The target is an HTH marR-type domain-containing protein from Lacticaseibacillus.

Target sequence: MGNATSDDHIELFGQLFATLAQGLMQNLSIEEIGLTPQQIMTLIMVYSHPGITMSNLAELMGTTAPQLTRTIAALEAQNFVKRVHNPDNRRQVLVMRTKAGDLVAEAHMRKVQTRINQRLSGLSATDHDQLNEAMQTAIHLFAKVGIVRMDSPHDSHPSN

Starting minibinder sequence: SSDDFFNSEKGLLAEAAEAIEEARREGLTDEEIVERLKKGSVGRKLGYIALVFNPDPEAKDAFVEFVLSYLVRQ

Backbone model:
């Protein structure tokens, strides 16, 4: 039957996302003036995890504490992040977002998205319609089985 | 390769396959392999891709978990 000769749809999405990630990594060269790729990645992690400890950030980045300290010092010198001691545990150092760092992170994400959109502009109008329909169908089906949530605002349903 | 972070010759998929093979030789379970890869180069690259489109750590973790689970079962 059809499902027996083609892998299930989850297998196809796994293949799609894995191959897309590989292609995007090969085409998303980081070209931010004054920042290395590691510095940009660290800034995006801080942006996404406000108030993360240095220890947890080192683990998240897969780097050593000395290497992270050098990266954070470089970002802090440009006022893109700020280290503060945790008032509840003075041995812990937290990495805080700054307004300037947020603007750089957001601009970087927009730059990458714009580059991808420029690549997609080579598709015809019919190709765009087909891509949109396929993506919307996939999102709908993943939402149906609970893998994703459809366009929810930030959800704080937990009683806190 | 000249760009180890992106690994243009081998690519992300080959990098993942080698890491999975090594972890299997060490006797790790599929779940343990996924957890190791989350903290490694493959997981960081997948996380970066997710955050560029949506800077939500929950969505990033779900995406990374989904793709790594797929790769480990290959």
């Amino acid at each position: 039957m059809g499902n027996a000769t083609s892998d299930d749809h989850i297998e196809l999405f796994g293949q799609l996302f894995a191959t897309l990630a590989q292609g995007l990594m090969q085409n998303l060269s980081i070209e931010e003036i004054g920042l290395t790729p590691q510095q940009i990645m660290t800034l995006i992690m801080v942006y996404s995890h406000p108030g993360i400890t240095m220890s947890n950030l080192a683990e998240l980045m897969g780097t050593t504490a000395p290497q992270l300290t050098r990266t954070i010092a470089a970002l802090e010198a440009q006022n893109f992040v700020k280290r503060v001691h945790n008032p509840d545990n003075r041995r812990q150092v937290l990495v805080m977002r700054t307004k300037a760092g947020d603007l750089v992170a957001e601009a970087h994400m927009r730059k990458v998205q714009t580059r991808i959109n420029q690549r997609l502009s080579g598709l015809s109008a019919t190709d765009h319609d087909q891509l949109n329909e396929a993506m919307q169908t996939a999102i709908h089906l993943f939402a149906k089985v609970g893998i994703v949530r459809m366009d929810s605002p930030h959800d704080s349903h937990p009683s806190n | 390769s000249s760009d180890d972070f992106f690994n243009s010759e081998k690519g992300l998929l080959a990098e993942a396959a080698e890491a999975i093979e090594e972890a299997r030789r060490e006797g790790l379970t599929d779940e343990e392999i996924v957890e190791r890869l989350k903290k490694g180069s493959v997981g960081r690259k997948l996380g970066y891709i997710a955050l560029v489109f949506n800077p939500d750590p929950e969505a990033k973790d779900a995406f990374v978990e989904f793709v790594l689970s797929y790769l480990v079962r290959q």

All structures and all effects on binding described here were computed, not measured.

The first mutant changed phenylalanine 6 to methionine in the binder's first helix. Computed binding was essentially unchanged. Phe6 had rested against the target's Met25, whereas Met6 lay against target Ile30 and Pro37, and the binder's Phe5 also reached Ile30. One set of hydrophobic contacts had apparently been traded for another of similar value. The starting design remained the template, the best design so far and the basis for the next mutant.

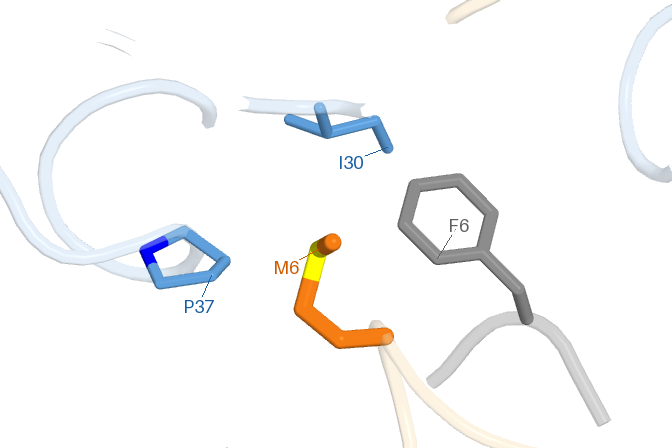
Phenylalanine 6 to methionine near target Ile30 and Pro37, with the old binder laid onto the new pose, the old side chain gray, the new one orange and target residues blue. Here and below, any dashes link polar atoms that lie close in one sampled model; only those that persist from model to model count as bonds in the text.

Changing leucine 13 to glutamine in the second helix was predicted to weaken binding. Leu13 had packed against the target's Ala18, Thr19 and Gln22. Glutamine kept the Ala18 contact and a backbone hydrogen bond to Gln22, but replaced the remaining packing with a hydrogen bond to Thr19. The new bond probably did not repay the lost nonpolar contact, and leucine was retained.

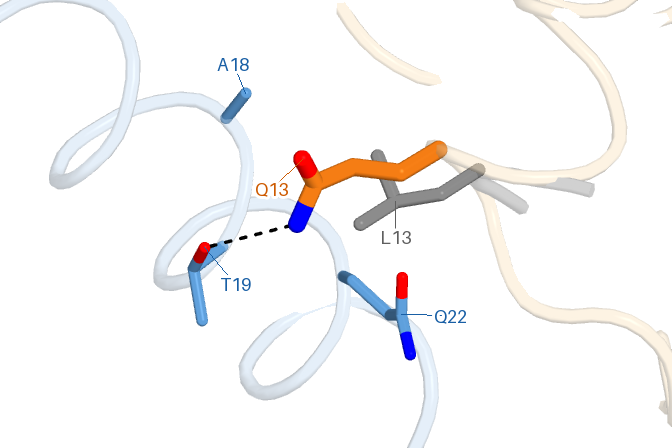
Leucine 13 to glutamine, with target Ala18, Thr19 and Gln22.

Four substitutions came together next: leucine 46 to glutamine, lysine 60 to tyrosine, valine 67 to leucine and leucine 71 to phenylalanine. Computed binding fell sharply, and no reliable complex was obtained. In the template, binder Val67 sat against target Ala18, while the other three residues only grazed the target. Three larger side chains in the fifth helix may have crowded the interface or the binder's own fold, but no single cause could be identified.

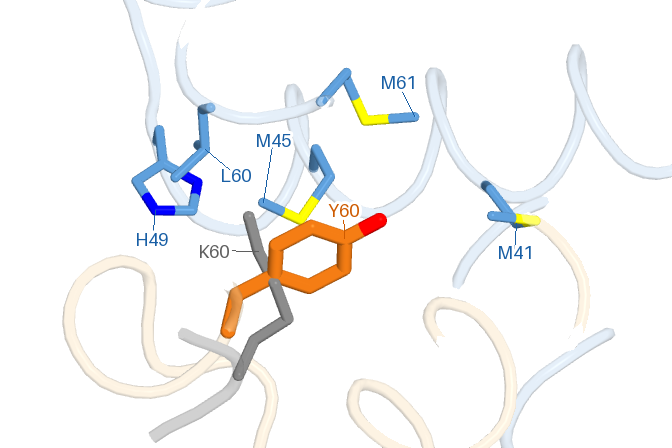
Lysine 60 to tyrosine, with target Met41, Met45, His49, Leu60 and Met61.

Proline 57 to tyrosine, at the start of the fifth helix, gave a large predicted loss. The compact proline had fitted against the target's Ser48 and His49, and the mutant could not be placed with confidence. Tyrosine may have been too bulky there, or the helix may have needed proline's rigid backbone.

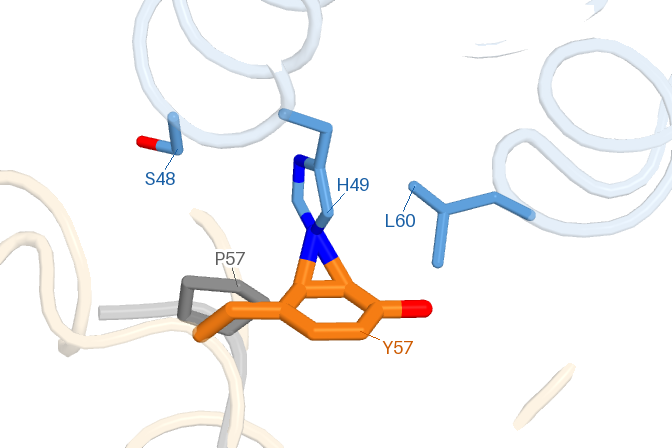
Proline 57 to tyrosine, with target Ser48, His49 and Leu60.

A mutant combining leucine 13 to valine, lysine 60 to glutamine, phenylalanine 66 to lysine and valine 67 to phenylalanine was a much poorer predicted binder. It had no dependable binding mode. The binder's Phe66 had covered target Ile10, Phe13, Gly14 and Phe17, a nonpolar patch ill suited to a charged lysine. That mismatch was a plausible cause, although shortening Leu13 and enlarging Val67, both beside target Ala18, could also have contributed.

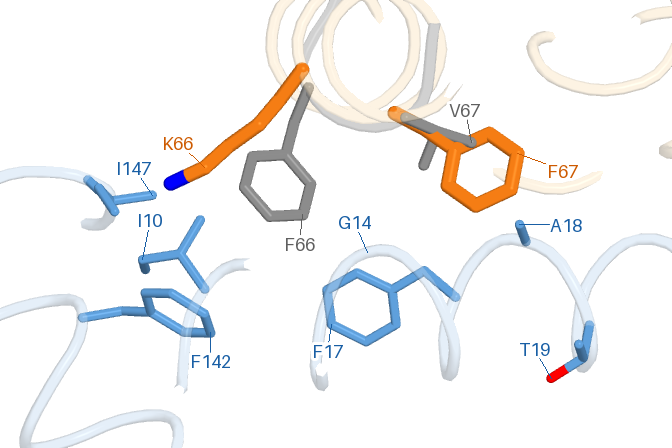
Phenylalanine 66 to lysine and valine 67 to phenylalanine, laid onto the template's pose, with target Ile10, Gly14, Phe17, Ala18, Thr19, Phe142 and Ile147.

With serine 8 to threonine, leucine 12 to phenylalanine, valine 52 to phenylalanine and tyrosine 70 to arginine, computed binding went far down. The position of the binder became uncertain. Ser8 had made no lasting contact, but Leu12 had packed against target Ala21 and Gln22, Val52 against Val112, and Tyr70 along Glu11, Gly14, Gln15 and Ala18. Arginine might pair with a glutamate, yet it would poorly replace a ring lying flat on a helix. The two new phenylalanines may also have lacked room.

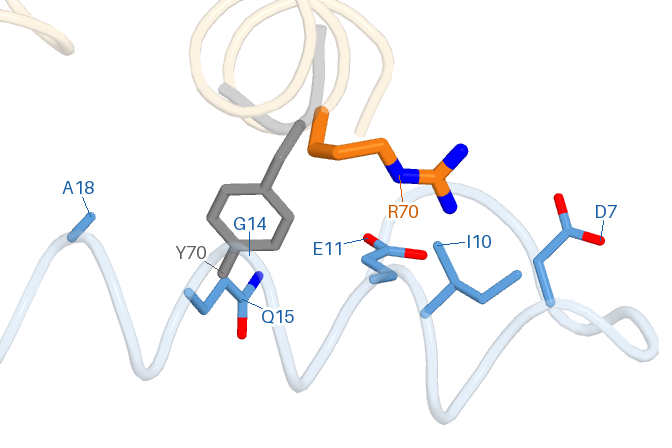
Tyrosine 70 to arginine, with target Asp7, Ile10, Glu11, Gly14, Gln15 and Ala18.

Isoleucine 49 to tyrosine, in the fourth helix, was predicted to weaken binding greatly. Ile49 had nestled against the target's Leu24 and Met25, whereas tyrosine packed only against Ala21. Binder Phe5 also lost Met25, and binder Leu12 and Leu13 both lost their backbone hydrogen bonds to Gln22. The large ring seemed to have displaced neighboring parts of the interface.

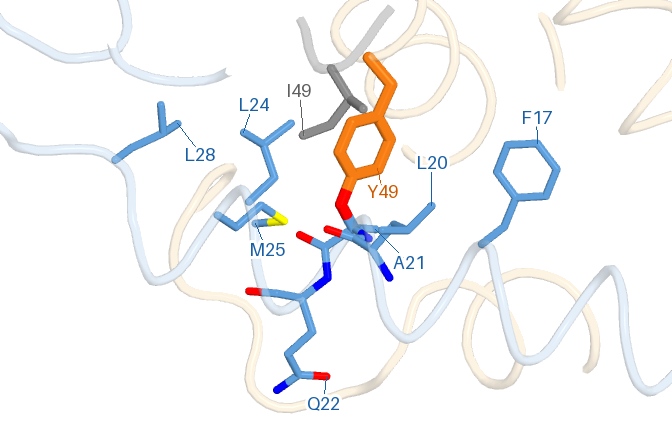
Isoleucine 49 to tyrosine, with target Phe17, Leu20, Ala21, Gln22, Leu24, Met25 and Leu28.

The next mutant carried leucine 12 to phenylalanine, valine 52 to tryptophan and phenylalanine 66 to leucine. The predicted loss was severe, and no credible complex emerged. Aromatic rings again replaced the aliphatic side chains facing target Ala21 and Val112, while the ring over target Phe13 and Phe17 gave way to a smaller group. Overfilling two sites and underfilling a third could explain the result, so hydrophobicity alone was probably not enough.

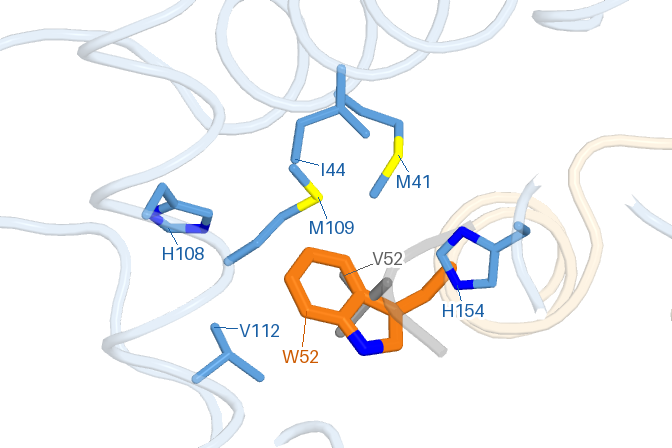
Valine 52 to tryptophan, with target Met41, Ile44, His108, Met109, Val112 and His154.

Asparagine 7 to lysine, lysine 45 to glutamine, isoleucine 49 to leucine and valine 52 to isoleucine were introduced together. Computed binding went up. In the loop after the binder's first helix, Asn7 had made no steady contact, but Lys7 hydrogen-bonded to the backbone of target Met25 and Leu28. Gln45 kept its predecessor's contact with Met25. Leu49 added target Ala21 to Leu24 and Met25, and Ile52 added Met109 while keeping Val112 and the backbone hydrogen bond to Gln113.

Elsewhere, binder Phe5 exchanged target Met25 for Gln38 and Met61, and Phe6 gained Ile30, while Leu12 lost Ala21 and Phe53 lost Leu24. A new polar anchor and closer aliphatic packing may both have helped, though their shares could not be separated. This mutant became the template.

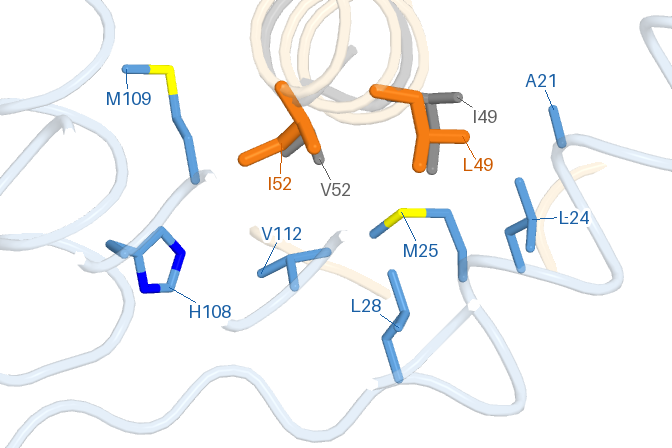
Isoleucine 49 to leucine and valine 52 to isoleucine, with target Ala21, Leu24, Met25, Leu28, His108, Met109 and Val112.

Leucine 49 to lysine made a far poorer predicted binder. No convincing arrangement of the two proteins remained. Target Ala21, Leu24 and Met25, which had surrounded the leucine, offered no side chain to balance a buried charge. Together with the earlier tyrosine, this suggested that the position needed a medium-sized aliphatic residue.

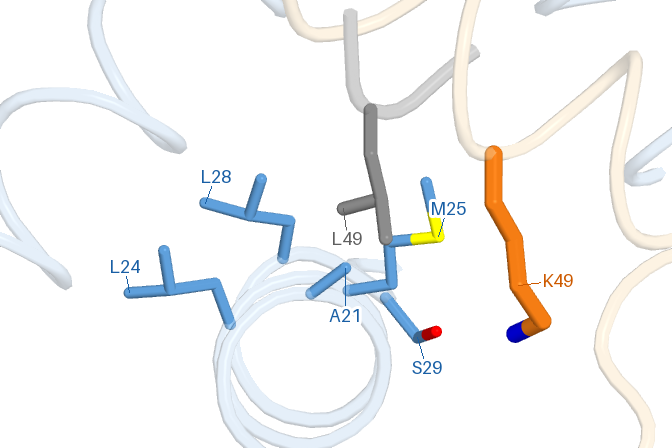
Leucine 49 to lysine, with target Ala21, Leu24, Met25, Leu28 and Ser29.

When leucine 51 was changed to phenylalanine, computed binding went down. Both side chains touched the target's Ile44, Met45 and Ser48, so the local contacts did not explain the difference. However, binder Lys7 lost both hydrogen bonds to the target backbone, and binder Phe53 shifted from Gln113 to Leu24. The ring may have nudged the whole binder, and Leu51 was kept.

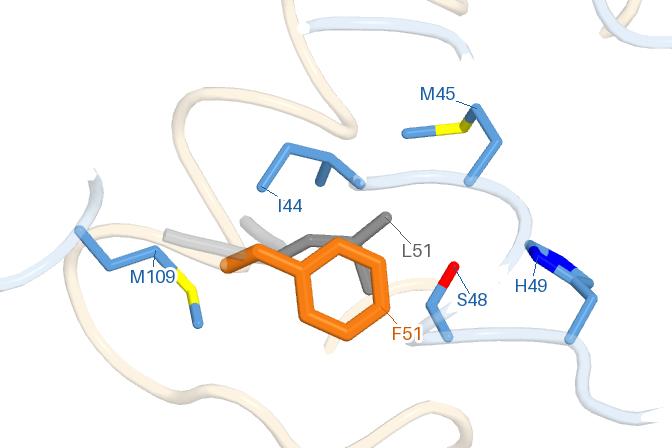
Leucine 51 to phenylalanine, with target Ile44, Met45, Ser48, His49 and Met109.

Phenylalanine 6 to alanine, arginine 44 to lysine and lysine 60 to valine together brought a large predicted loss. The complex could not be modelled reliably. In the template, Phe6 packed against target Ile30, Pro37 and Met41, Arg44 hydrogen-bonded to the backbone of Met61, and Lys60 hydrogen-bonded to His49. Alanine would leave a gap, lysine has fewer hydrogen-bond donors than arginine, and valine's side chain has none. Any of these could have mattered.

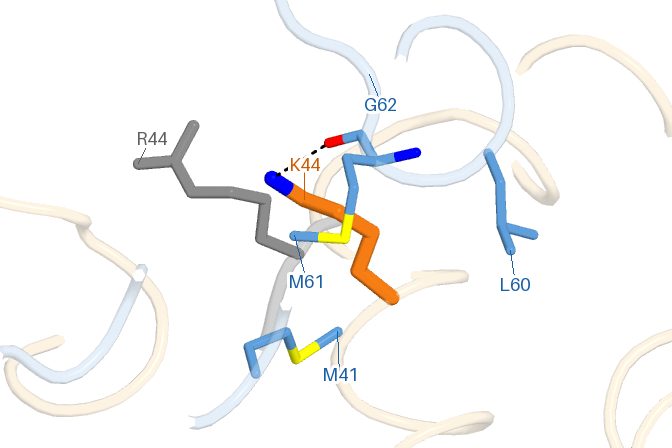
Arginine 44 to lysine, with target Met41, Leu60, Met61 and Gly62.

Glycine 47 to alanine, in the fourth helix, was predicted to strengthen binding. Glycine had made no stable contact, and the added methyl group only brushed target Met41. Binder Leu12 regained Ala21, while Arg44 lost its packing against Met61 and Leu51 lost Met45. These exchanges offered no clear explanation, but alanine favors helices more than glycine does and may have steadied this central one. Ala47 was carried into the template.

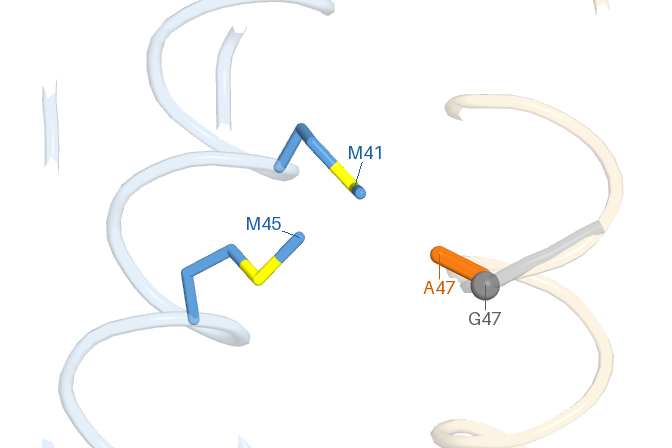
Glycine 47 to alanine, with target Met41 and Met45.

Computed binding dropped steeply with serine 2 to asparagine, phenylalanine 6 to tyrosine, glycine 11 to isoleucine and glutamine 45 to glutamate. Tyr6 lost the contacts with target Ile30, Pro37 and Met41, and Asn2 lost a faint one with Pro37. Binder Lys7 and Leu12 also lost their hydrogen bonds to the target. Ile11 packed against target Gln22, Glu45 stayed on Met25, and binder Arg44 and Leu51 recovered their earlier packing, evidently without compensating. A hydroxyl in a nonpolar site, or the loss of a flexible loop glycine, may have dislodged the binder's N-terminal segment.

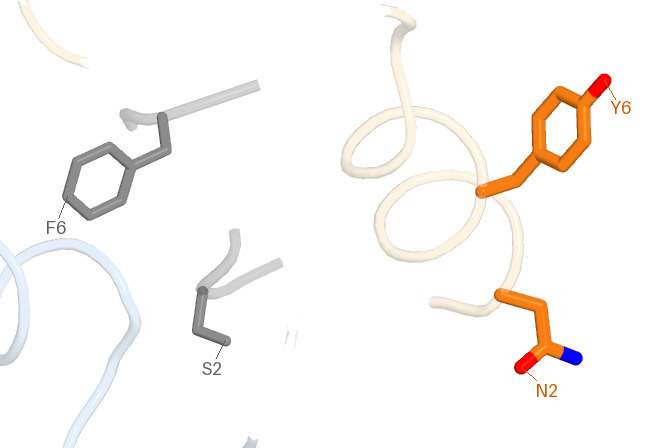
Phenylalanine 6 to tyrosine and serine 2 to asparagine, with the old binder laid onto the new pose and no target residue near enough to be drawn.

Leucine 12 to aspartate, alanine 47 to arginine and isoleucine 52 to methionine produced a much poorer predicted binder. It found no well-defined position on the target. The substitutions put charges where Leu12 had met target Ala21 and where Ala47 had approached Met41, and removed the branched side chain lying against Met109 and Val112. Burying those charges seemed the likeliest cost, although neither was tested alone.

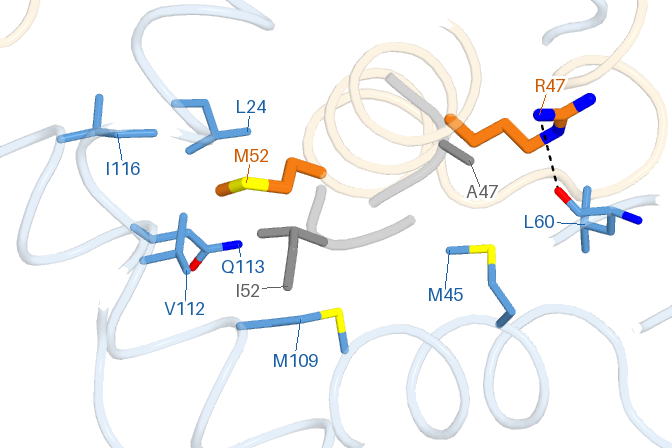
Isoleucine 52 to methionine and alanine 47 to arginine, with target Leu24, Met45, Leu60, Met109, Val112, Gln113 and Ile116.

Phenylalanine 6 to methionine returned, now with glutamate 15 to aspartate and alanine 23 to glycine. The result was a predicted gain. Met6 kept the contacts with target Ile30, Pro37 and Met41, and binder Phe5 gained Thr63. Positions 15 and 23, in the binder's second helix, made no steady target contact before or after. Flexible methionine may have let its neighbor settle better, but it had been neutral alone in the starting design, so the source of the gain remained unclear. All three substitutions entered the template.

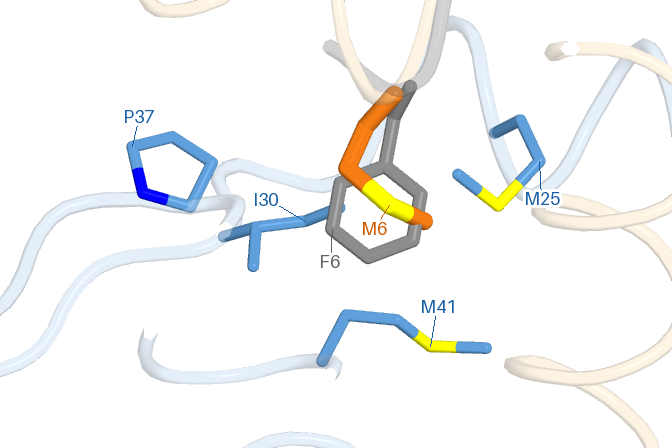
Phenylalanine 6 to methionine, with target Met25, Ile30, Pro37 and Met41.

Three reversions, glutamine 45 to lysine, leucine 49 to isoleucine and isoleucine 52 to valine, were combined with phenylalanine 53 to leucine. They were predicted to weaken binding markedly. Positions 45 and 49 kept their partners, but Val52 exchanged target Val112 for Ile44 and lost the backbone hydrogen bond to Gln113. Leu53 scarcely reached target Gln113 and Ile116, where the ring had packed. Binder Lys7 lost Met25 and Phe5 lost Thr63, while Lys39, Arg44 and Leu51 gained some packing. Shrinking two adjacent side chains probably loosened this end of the fourth helix.

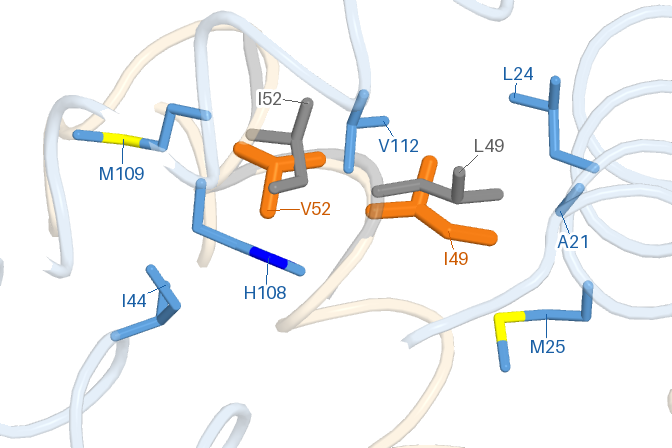
Isoleucine 52 to valine and leucine 49 to isoleucine, with target Ala21, Leu24, Met25, Ile44, His108, Met109 and Val112.

A heavy predicted loss followed leucine 12 to glutamate, phenylalanine 53 to serine and tyrosine 70 to asparagine. No trustworthy complex was found. The original residues had covered three separate patches of the target: Ala21 and Gln22, Gln113 and Ile116, and the helix face from Glu11 to Ala18. Their charged or small polar replacements presumably could not supply the same packing.

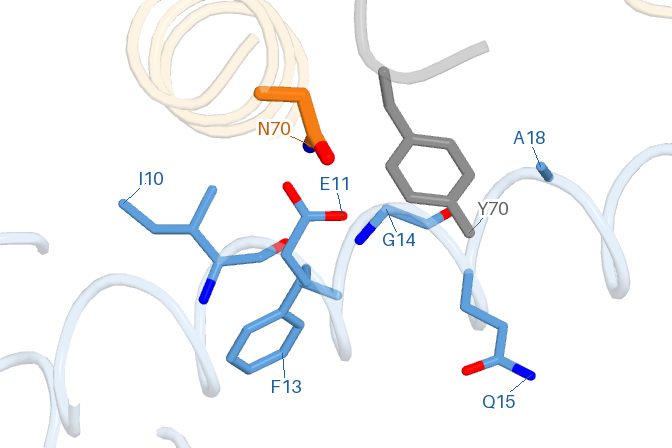
Tyrosine 70 to asparagine, laid onto the template's pose, with target Ile10, Glu11, Phe13, Gly14, Gln15 and Ala18.

For leucine 13 to lysine, tyrosine 48 to arginine and leucine 51 to methionine, computed binding went far down. The binding mode was again unresolved. Binder Tyr48 had packed among target Met25, Ile30, Met41 and His108 and hydrogen-bonded to that histidine, while Leu13 had touched Ala18 and Gln22, and Leu51 had touched Ile44 and Ser48. A charge in the largely hydrophobic site of Tyr48 was a likely liability, though the other substitutions may have added to it.

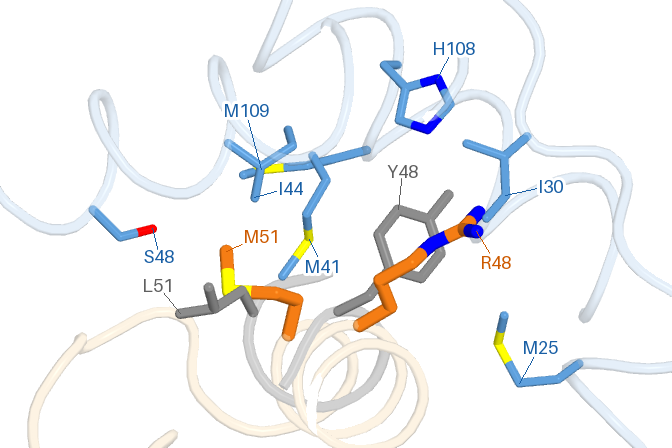
Tyrosine 48 to arginine and leucine 51 to methionine, laid onto the template's pose, with target Met25, Ile30, Met41, Ile44, Ser48, His108 and Met109.

The best design was therefore the template formed when Met6, Asp15 and Gly23 joined Lys7, Gln45, Ala47, Leu49 and Ile52. It was a far better predicted binder than the starting design, and its interface was modelled with confidence.

Final sequence: SSDDFMKSEKGLLADAAEAIEEGRREGLTDEEIVERLKKGSVGRQLAYLALIFNPDPEAKDAFVEFVLSYLVRQ

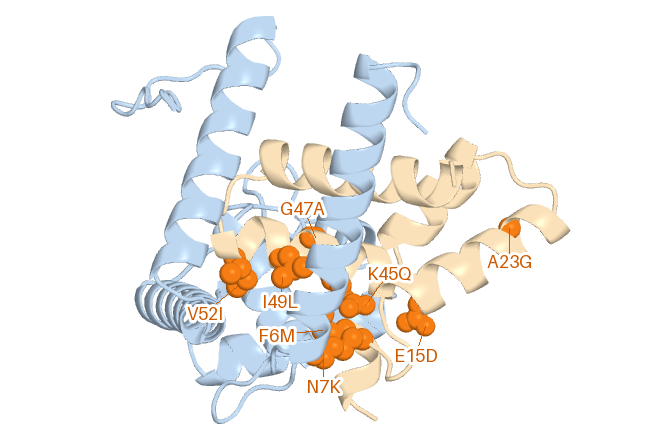
The final complex, with the target pale blue, the binder pale orange and the side chains that differ from the start shown as orange spheres.

Overall, the predictions favored closely fitted hydrophobic side chains, centered on the binder's fourth helix. These were Tyr48 between target Met41 and His108, Leu49 on Ala21, Leu24 and Met25, Leu51 on Ile44 and Ser48, Ile52 on Met109 and Val112, and Phe53 on Ile116, with a small alanine at position 47. Along the target's first helix, they favored leucines at binder positions 12 and 13, a compact Val67, and rings at 66 and 70 lying over target Gly14. Binder Phe5, with methionine or phenylalanine at position 6, covered the surface around target Met41.

Around this core, the favored design placed binder Lys7 and Arg44 against exposed target backbone, Lys60 against target His49, Lys39 against Glu59, and Arg73 and Gln74 against Glu11. Many of these preferences rested on combined substitutions or on modelled contacts alone. The predictions argued most directly against a charge at binder position 49, glutamine at 13, and aromatic rings at 49, 51 or 57. The combined mutants also cautioned against adding charges to the other nonpolar patches or trimming the rings that covered them.